The target is acyl carrier protein from Mycobacteriaceae.

Target sequence: MDVRENVRRAIDVMTAWSSDSGPEFTWSRLVENVVDEPDGDIMLLMGFVNLAGELGIRLERATGQDVRSHLQDIARKYV

Starting minibinder sequence: MTVEQVVEILKFIFTDEEIEILKNAELSEAFDVIHNKAKEKADELREEFGDAWTEELYQAFQEAFLTTIMLLFYMLQKAIAKEKKNNS

Every structure and binding outcome below is a computed prediction, with no affinity measurement behind it.

## Design 1: M75K

M75K reduces predicted binding relative to the starting design, which remains the baseline, meaning the best design so far. The mutation replaces a nonpolar side chain on binder helix 4 with a positively charged one. Neither binder can be placed reliably on the target, so contacts cannot explain the difference.

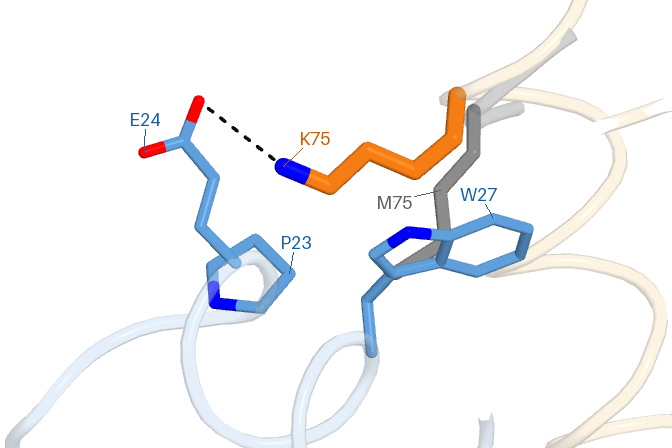
M75K with target P23, E24 and W27, the old binder superimposed on the new pose; the old side chain is gray, the new one orange and target residues blue. The close-ups each come from a single predicted structure, whose polar contacts are dashed; some don't hold up in repeat predictions, and the text doesn't count them.

## Design 2: E63W+Y74W

E63W+Y74W is predicted to be damaging, and the baseline stays. Both mutations put a bulky indole on binder helix 4, replacing an acid in one case and a smaller aromatic ring in the other. The binding geometry is uncertain before and after, and neither mutation can be singled out.

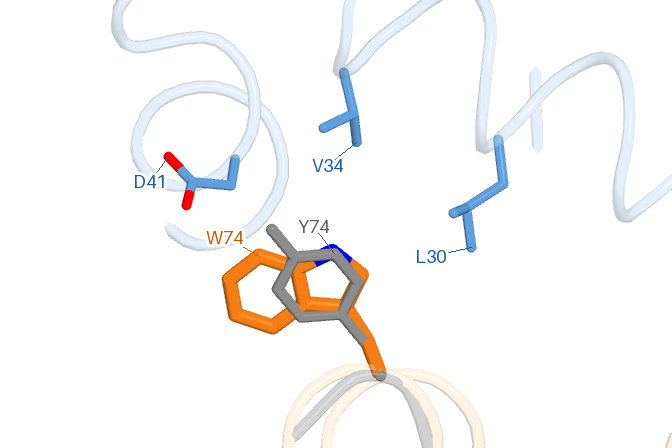
Y74W with target L30, V34 and D41, the old binder superimposed on the new pose.

## Design 3: F31L+A64L

With F31L+A64L, predicted binding is greatly improved, and both mutations enter the baseline. The binder now has a well-defined position on the target. Its L31, on helix 3, rests against target P23, E24 and W27, while its L64, on helix 4, sits among target M14, F48, L51 and A52.

Leucine plausibly fills that hydrophobic patch where alanine is too short, and it may fit beside target W27 more easily than phenylalanine does. The gain belongs to the pair, since neither is tested alone.

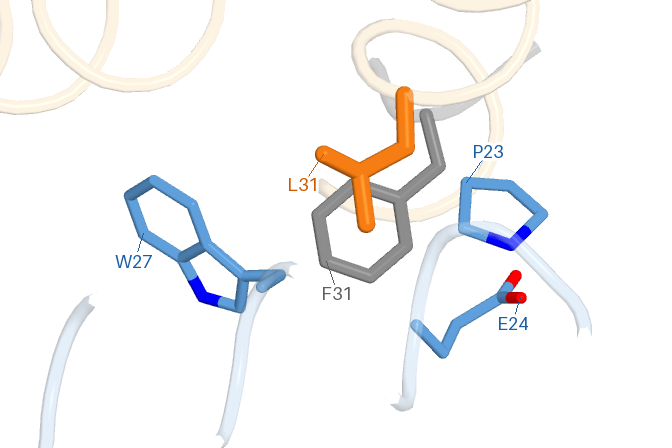
F31L with target P23, E24 and W27.

## Design 4: S28V+L64K

S28V+L64K sharply reduces predicted binding and is not kept. In the baseline, binder S28 on helix 3 only grazes target E24, whereas binder L64 occupies the patch around target M14 and F48. The variant no longer has a reliable placement. Burying a lysine charge among nonpolar groups is costly and is the likelier cause, although S28V may contribute.

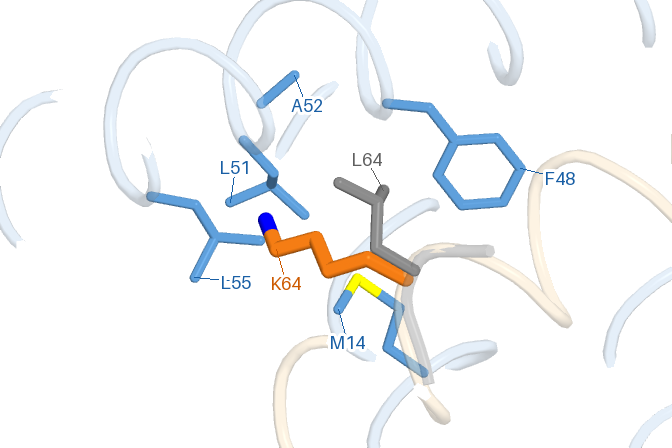
L64K with target M14, F48, L51, A52 and L55, the variant superimposed on the earlier design's pose.

## Design 5: A52Y+L71M

Predicted binding is reduced by A52Y+L71M, so design 3 remains the baseline. In a binder loop, A52 lightly brushes target A62 and T63, and tyrosine makes fuller contact with target T63 and H70. On helix 4, binder L71 lies against target L30, D41, L44, L45 and F48, of which methionine keeps only D41 and L44. Binder M75 also loses its contact with target D41.

Branched leucine may fit this surface better than linear methionine, with the lost packing outweighing anything tyrosine adds.

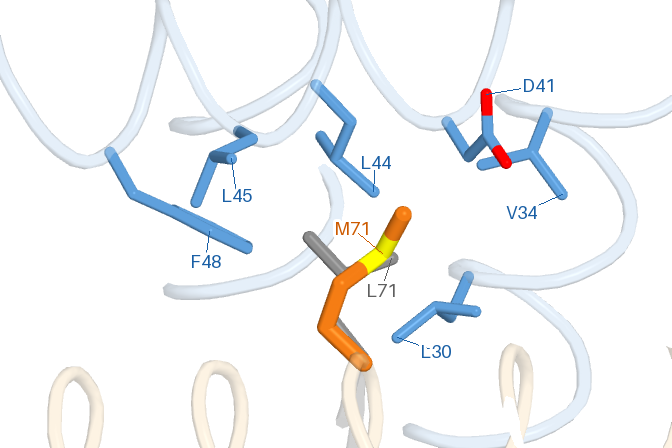
L71M with target L30, V34, D41, L44, L45 and F48.

## Design 6: H35W

H35W leaves predicted binding essentially unchanged. On binder helix 3, histidine contacts target W17 and P23. Tryptophan keeps both and reaches target G22, while binder Q62 also comes against target W17. The larger ring fits, but its extra contact brings no evident benefit, and the baseline keeps H35.

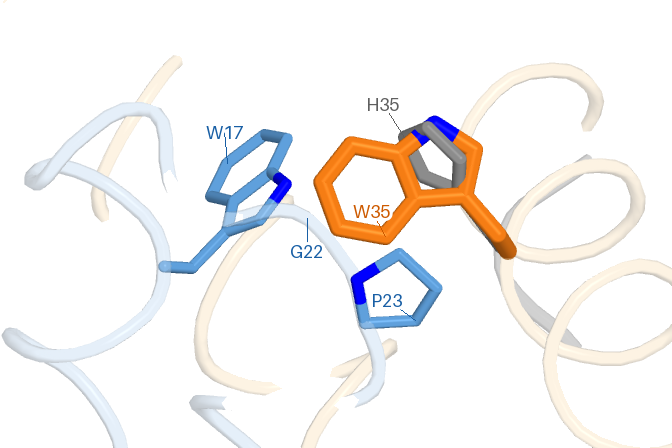
H35W with target W17, G22 and P23.

## Design 7: F73L

F73L is predicted to be tolerated, with no gain to carry forward. Either side chain reaches from binder helix 4 to target W27. Elsewhere, binder Q77 gains contact with the same tryptophan, and binder E63 loses contact with target M14. Position 73 apparently does not need an aromatic ring to lie against the indole.

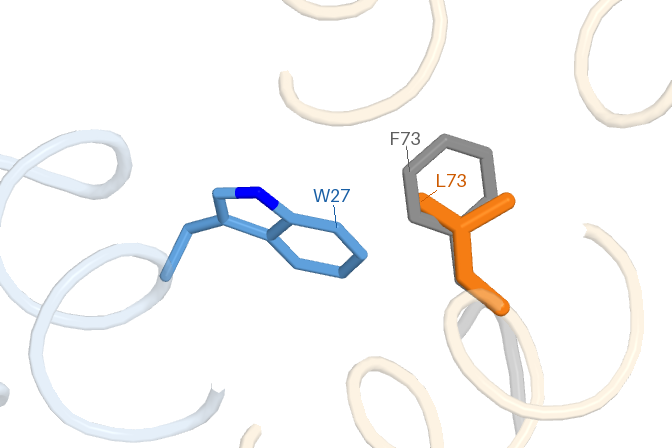
F73L with target W27.

## Design 8: A52G+M75R

A52G+M75R reduces predicted binding, and the baseline holds. Binder loop position 52 only skims the target around A62 and T63, whether as alanine or glycine. Binder M75 lies against target D41 and L45, and arginine replaces this packing with a salt bridge to D41. Meanwhile, binder K78 loses its own bridge to that aspartate.

The arginine thus seems to displace an existing charge pair while giving up packing. Glycine could also loosen the loop.

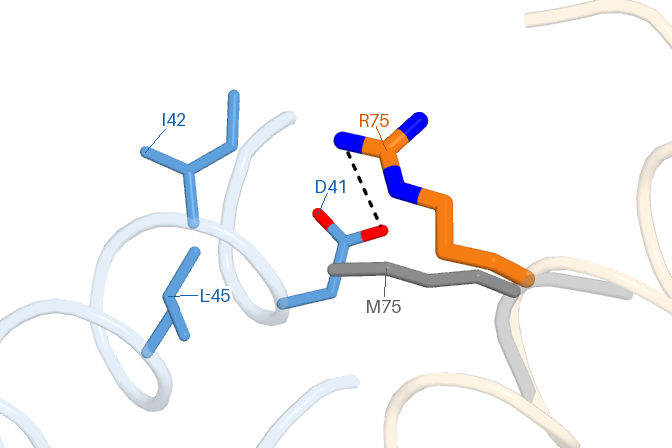
M75R with target D41, I42 and L45.

## Design 9: L71H

L71H is predicted to be severely damaging and is discarded. Binder L71 nestles among target L30, D41, L44, L45 and F48, but with histidine there the complex has no dependable geometry. This single mutation isolates the importance of position 71. A flat, polar imidazole probably suits the largely hydrophobic site poorly, even with an aspartate nearby.

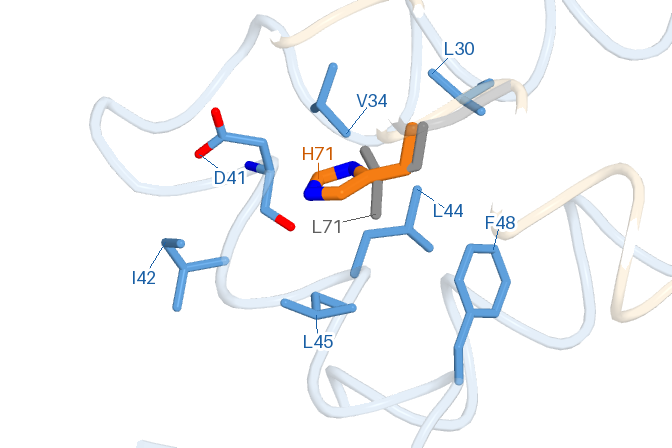
L71H with target L30, V34, D41, I42, L44, L45 and F48, the variant superimposed on the earlier design's pose.

## Design 10: E63A

E63A improves predicted binding and joins F31L+A64L in the baseline. On binder helix 4, glutamate lies against target M14 and W17, and alanine retains the M14 contact. Farther away, binder F49 gains contact with target H70, and binder A52 settles against target T63.

The likely benefit is removal of bulk and an unpaired charge from a nonpolar surface. A preference for a small residue would also fit design 2, although E63W is not isolated there.

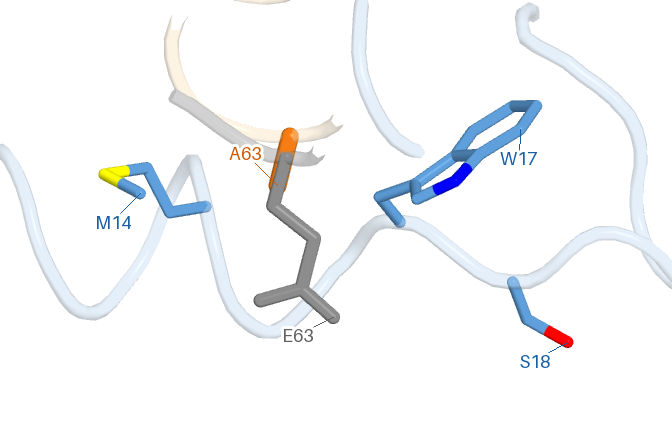
E63A with target M14, W17 and S18.

## Design 11: L57M+L64I

With L57M+L64I, predicted binding is reduced, so both helix 4 leucines stay. Binder position 57 shifts from target R58 and L59 to L59 and A62. Isoleucine at 64 keeps target M14, F48, A52 and L55 and adds L51, and binder Q62 meets target W17. However, the contacts that binder F49 and A52 gained in design 10 disappear.

The altered side-chain shapes may shift how the helix sits, although which mutation is responsible is unresolved.

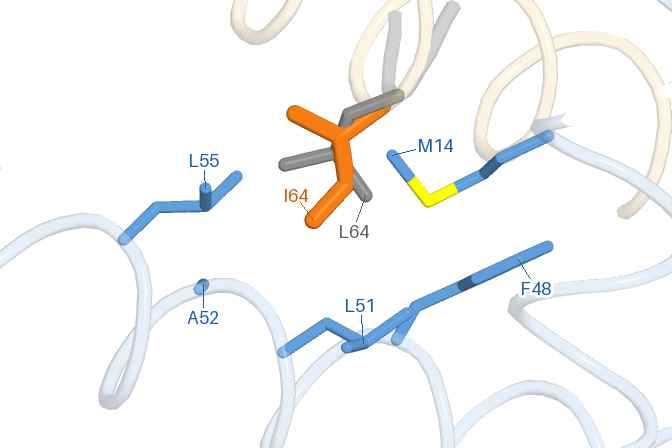
L64I with target M14, F48, L51, A52 and L55.

## Design 12: K23E+F73Y

Predicted binding is effectively unchanged by K23E+F73Y, and neither mutation is retained. Position 23, on binder helix 2, has no persistent target contact with either charge. Tyrosine at 73 lies against target W27 as phenylalanine does, again suggesting a permissive site. New contacts from binder M70 to target L30 and from binder Y74 to target V31 bring no clear gain.

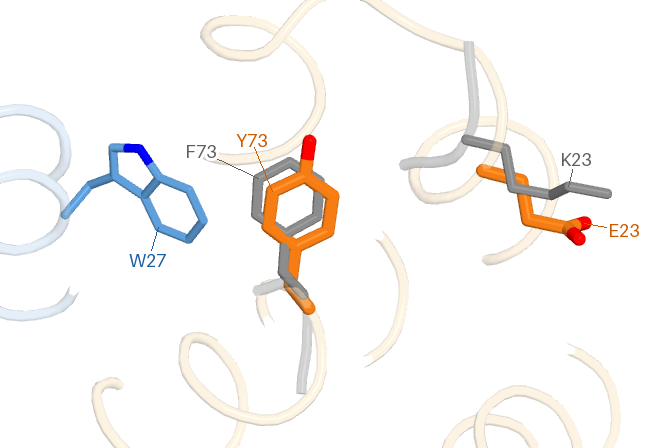
F73Y and K23E, with target W27.

## Design 13: M70Y+K78N

The pair M70Y+K78N is predicted to be damaging, leaving design 10 as the baseline. On binder helix 4, tyrosine keeps methionine's contacts with target P23, T26 and W27 and adds W17. Neutral, shorter asparagine gives up lysine's salt bridge to target D41 and scarcely reaches it.

Binder A38 and T67 gain contact with target W17, and binder Y74 with target V31, but binder F49, A52 and L64 lose target H70, T63 and L55, respectively. Either the missing charge pair or a shift caused by the ring could explain the result.

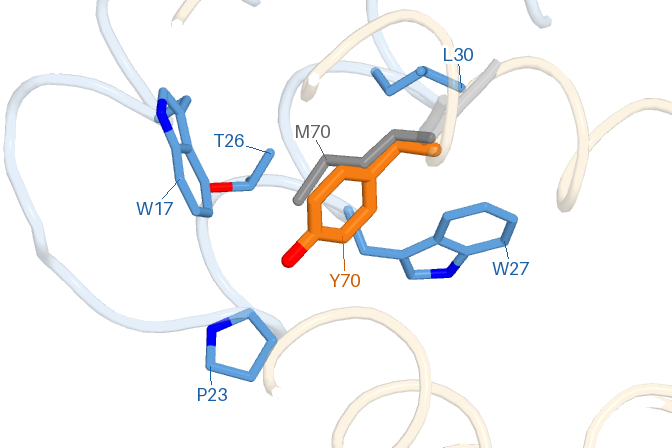
M70Y with target W17, P23, T26, W27 and L30.

## Design 14: Q62F

Q62F is predicted to be tolerated without advantage, so the baseline keeps glutamine. From binder helix 4, Q62 makes only glancing contact with target W17, whereas phenylalanine rests fully against it. As with H35W, adding aromatic surface beside this tryptophan is not enough to improve the prediction.

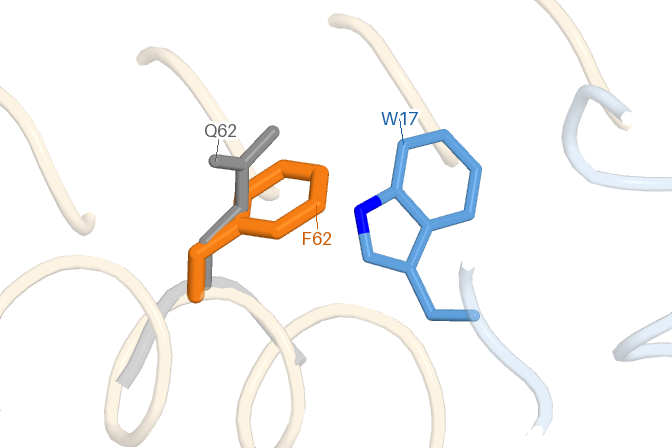
Q62F with target W17.

## Design 15: W53L+L66G

W53L+L66G is predicted to be highly advantageous, and both mutations are carried into the baseline. Each lessens its own direct contact: binder loop position 53 goes from lying against target L59 to just brushing it, and position 66 on helix 4 does likewise with target W17. Binder L57 also loses target L59. In exchange, binder A38 and Q62 close against target W17, and Q62 forms a hydrogen bond to it.

Removing the leucine side chain may let the indole settle between binder helices 3 and 4, repaying glycine's usual cost in a helix. The share due to W53L is unknown.

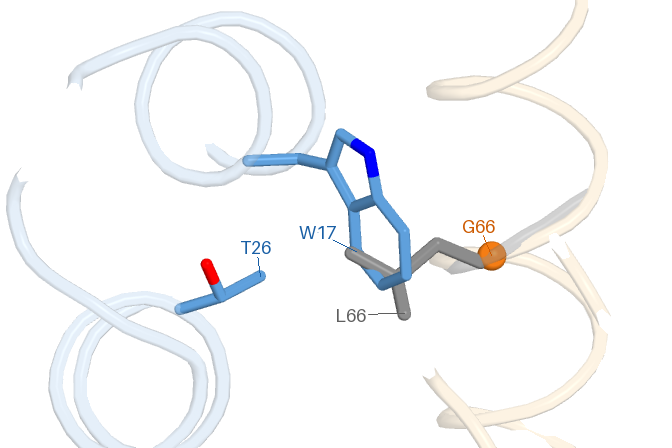
L66G with target W17 and T26.

## Design 16: A38I+T67V

A38I+T67V reduces predicted binding and is set aside. Position 38 on binder helix 3 still contacts target W17, and position 67 on helix 4 still contacts target V13, M14, W17 and F48. Binder L53 and L64 gain target L59 and L51, respectively. However, binder Q62 loses both its hydrogen bond and its packing with target W17, and binder A52 loses target T63.

Isoleucine may crowd the indole, or the threonine hydroxyl may matter; this design cannot distinguish the two.

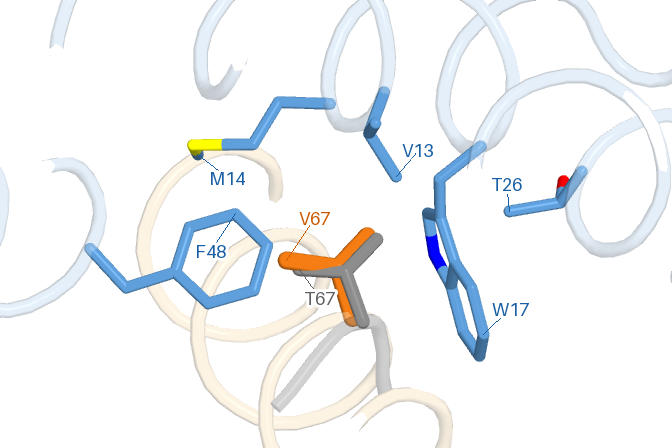
T67V with target V13, M14, W17, T26 and F48.

## Design 17: Y74L+M75L

Y74L+M75L leaves predicted binding roughly unchanged, and the baseline stands. On binder helix 4, leucine at 74 keeps tyrosine's contacts with target W27, L30 and V34 but drops V31 and D41. Leucine at 75 hardly reaches target D41, which methionine lies against. Binder L71 also loses target L30, D41 and L44. The contacts do not explain why these losses cost so little.

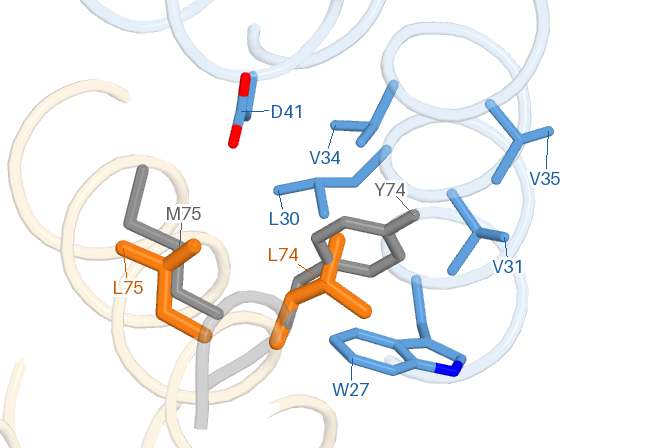
Y74L and M75L with target W27, L30, V31, V34, V35 and D41.

## Design 18: M70L

With M70L, predicted binding is about the same, and methionine stays. Binder M70 contacts target W17, P23 and T26, while leucine meets target T26, W27 and L30. Binder I34 gains contact with target W17 as binder Q62 loses its packing and hydrogen bond there. One set of contacts seems to compensate for another, suggesting that this hydrogen bond is dispensable.

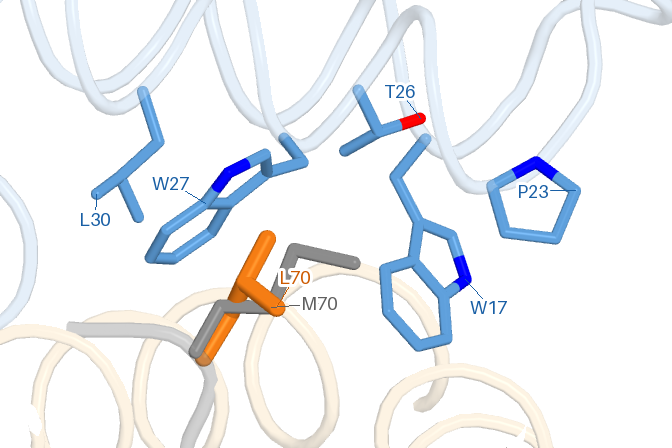
M70L with target W17, P23, T26, W27 and L30.

## Design 19: M75I

M75I is predicted to be tolerated but does not displace the baseline. Isoleucine only grazes target D41, where methionine makes fuller contact, and binder L71 loses target L30. Together with design 17, this suggests that close packing between binder position 75 and the aspartate matters little.

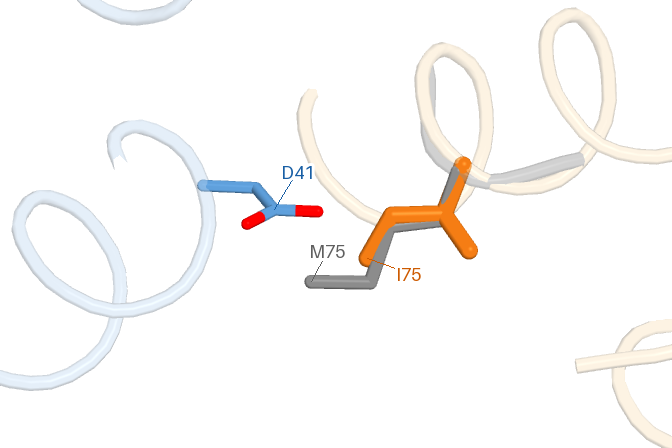
M75I with target D41.

## What the predictions favor

The best design overall is design 15, which carries F31L+W53L+E63A+A64L+L66G. Its predicted binding is greatly improved over the start, and its interface is modelled with confidence.

Final sequence: MTVEQVVEILKFIFTDEEIEILKNAELSEALDVIHNKAKEKADELREEFGDALTEELYQAFQALFGTTIMLLFYMLQKAIAKEKKNNS

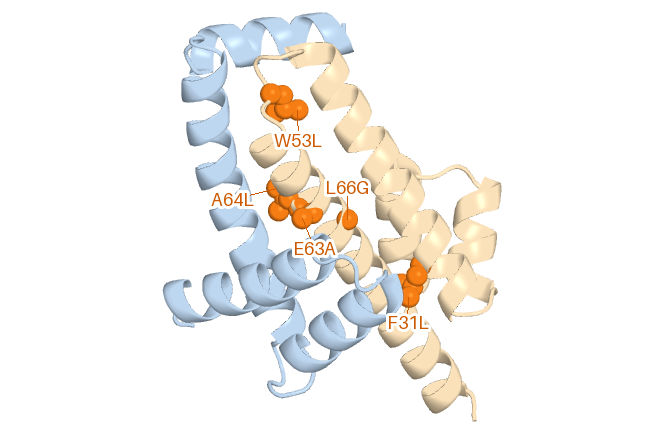
The whole final complex, with the target pale blue, the binder pale orange and the side chains that differ from the start as orange spheres.

The predictions favor a hydrophobic face on binder helix 4, anchored by leucines at 64 and 71. Binder L64 meets target M14, F48, A52 and L55, and binder L71 meets the surface around target L30, L44, L45 and F48, with binder T67 between them. Charged or polar replacements for these leucines are best avoided. Even isoleucine at 64 and methionine at 71 accompany reduced predicted binding, although each is paired with another mutation.

Around target W17, the predictions favor leaving room: alanine at binder position 63 and, on the evidence of paired mutations, glycine at 66 and alanine at 38. Larger aromatics at binder positions 35 and 62 add nothing. Leucine in place of an aromatic at binder positions 31 and 53 also belongs to the favored combinations, while binder F49 and F61 cover target L59.

Near target W27, binder positions 70, 73 and 74 each accept leucine, and 73 also accepts tyrosine. Beside target D41, the favored arrangement is a salt bridge from binder K78 with an uncharged methionine, leucine or isoleucine at 75. Designs that put a positive charge at 75, or combine the loss of K78 with tyrosine at 70, are predicted to bind less well.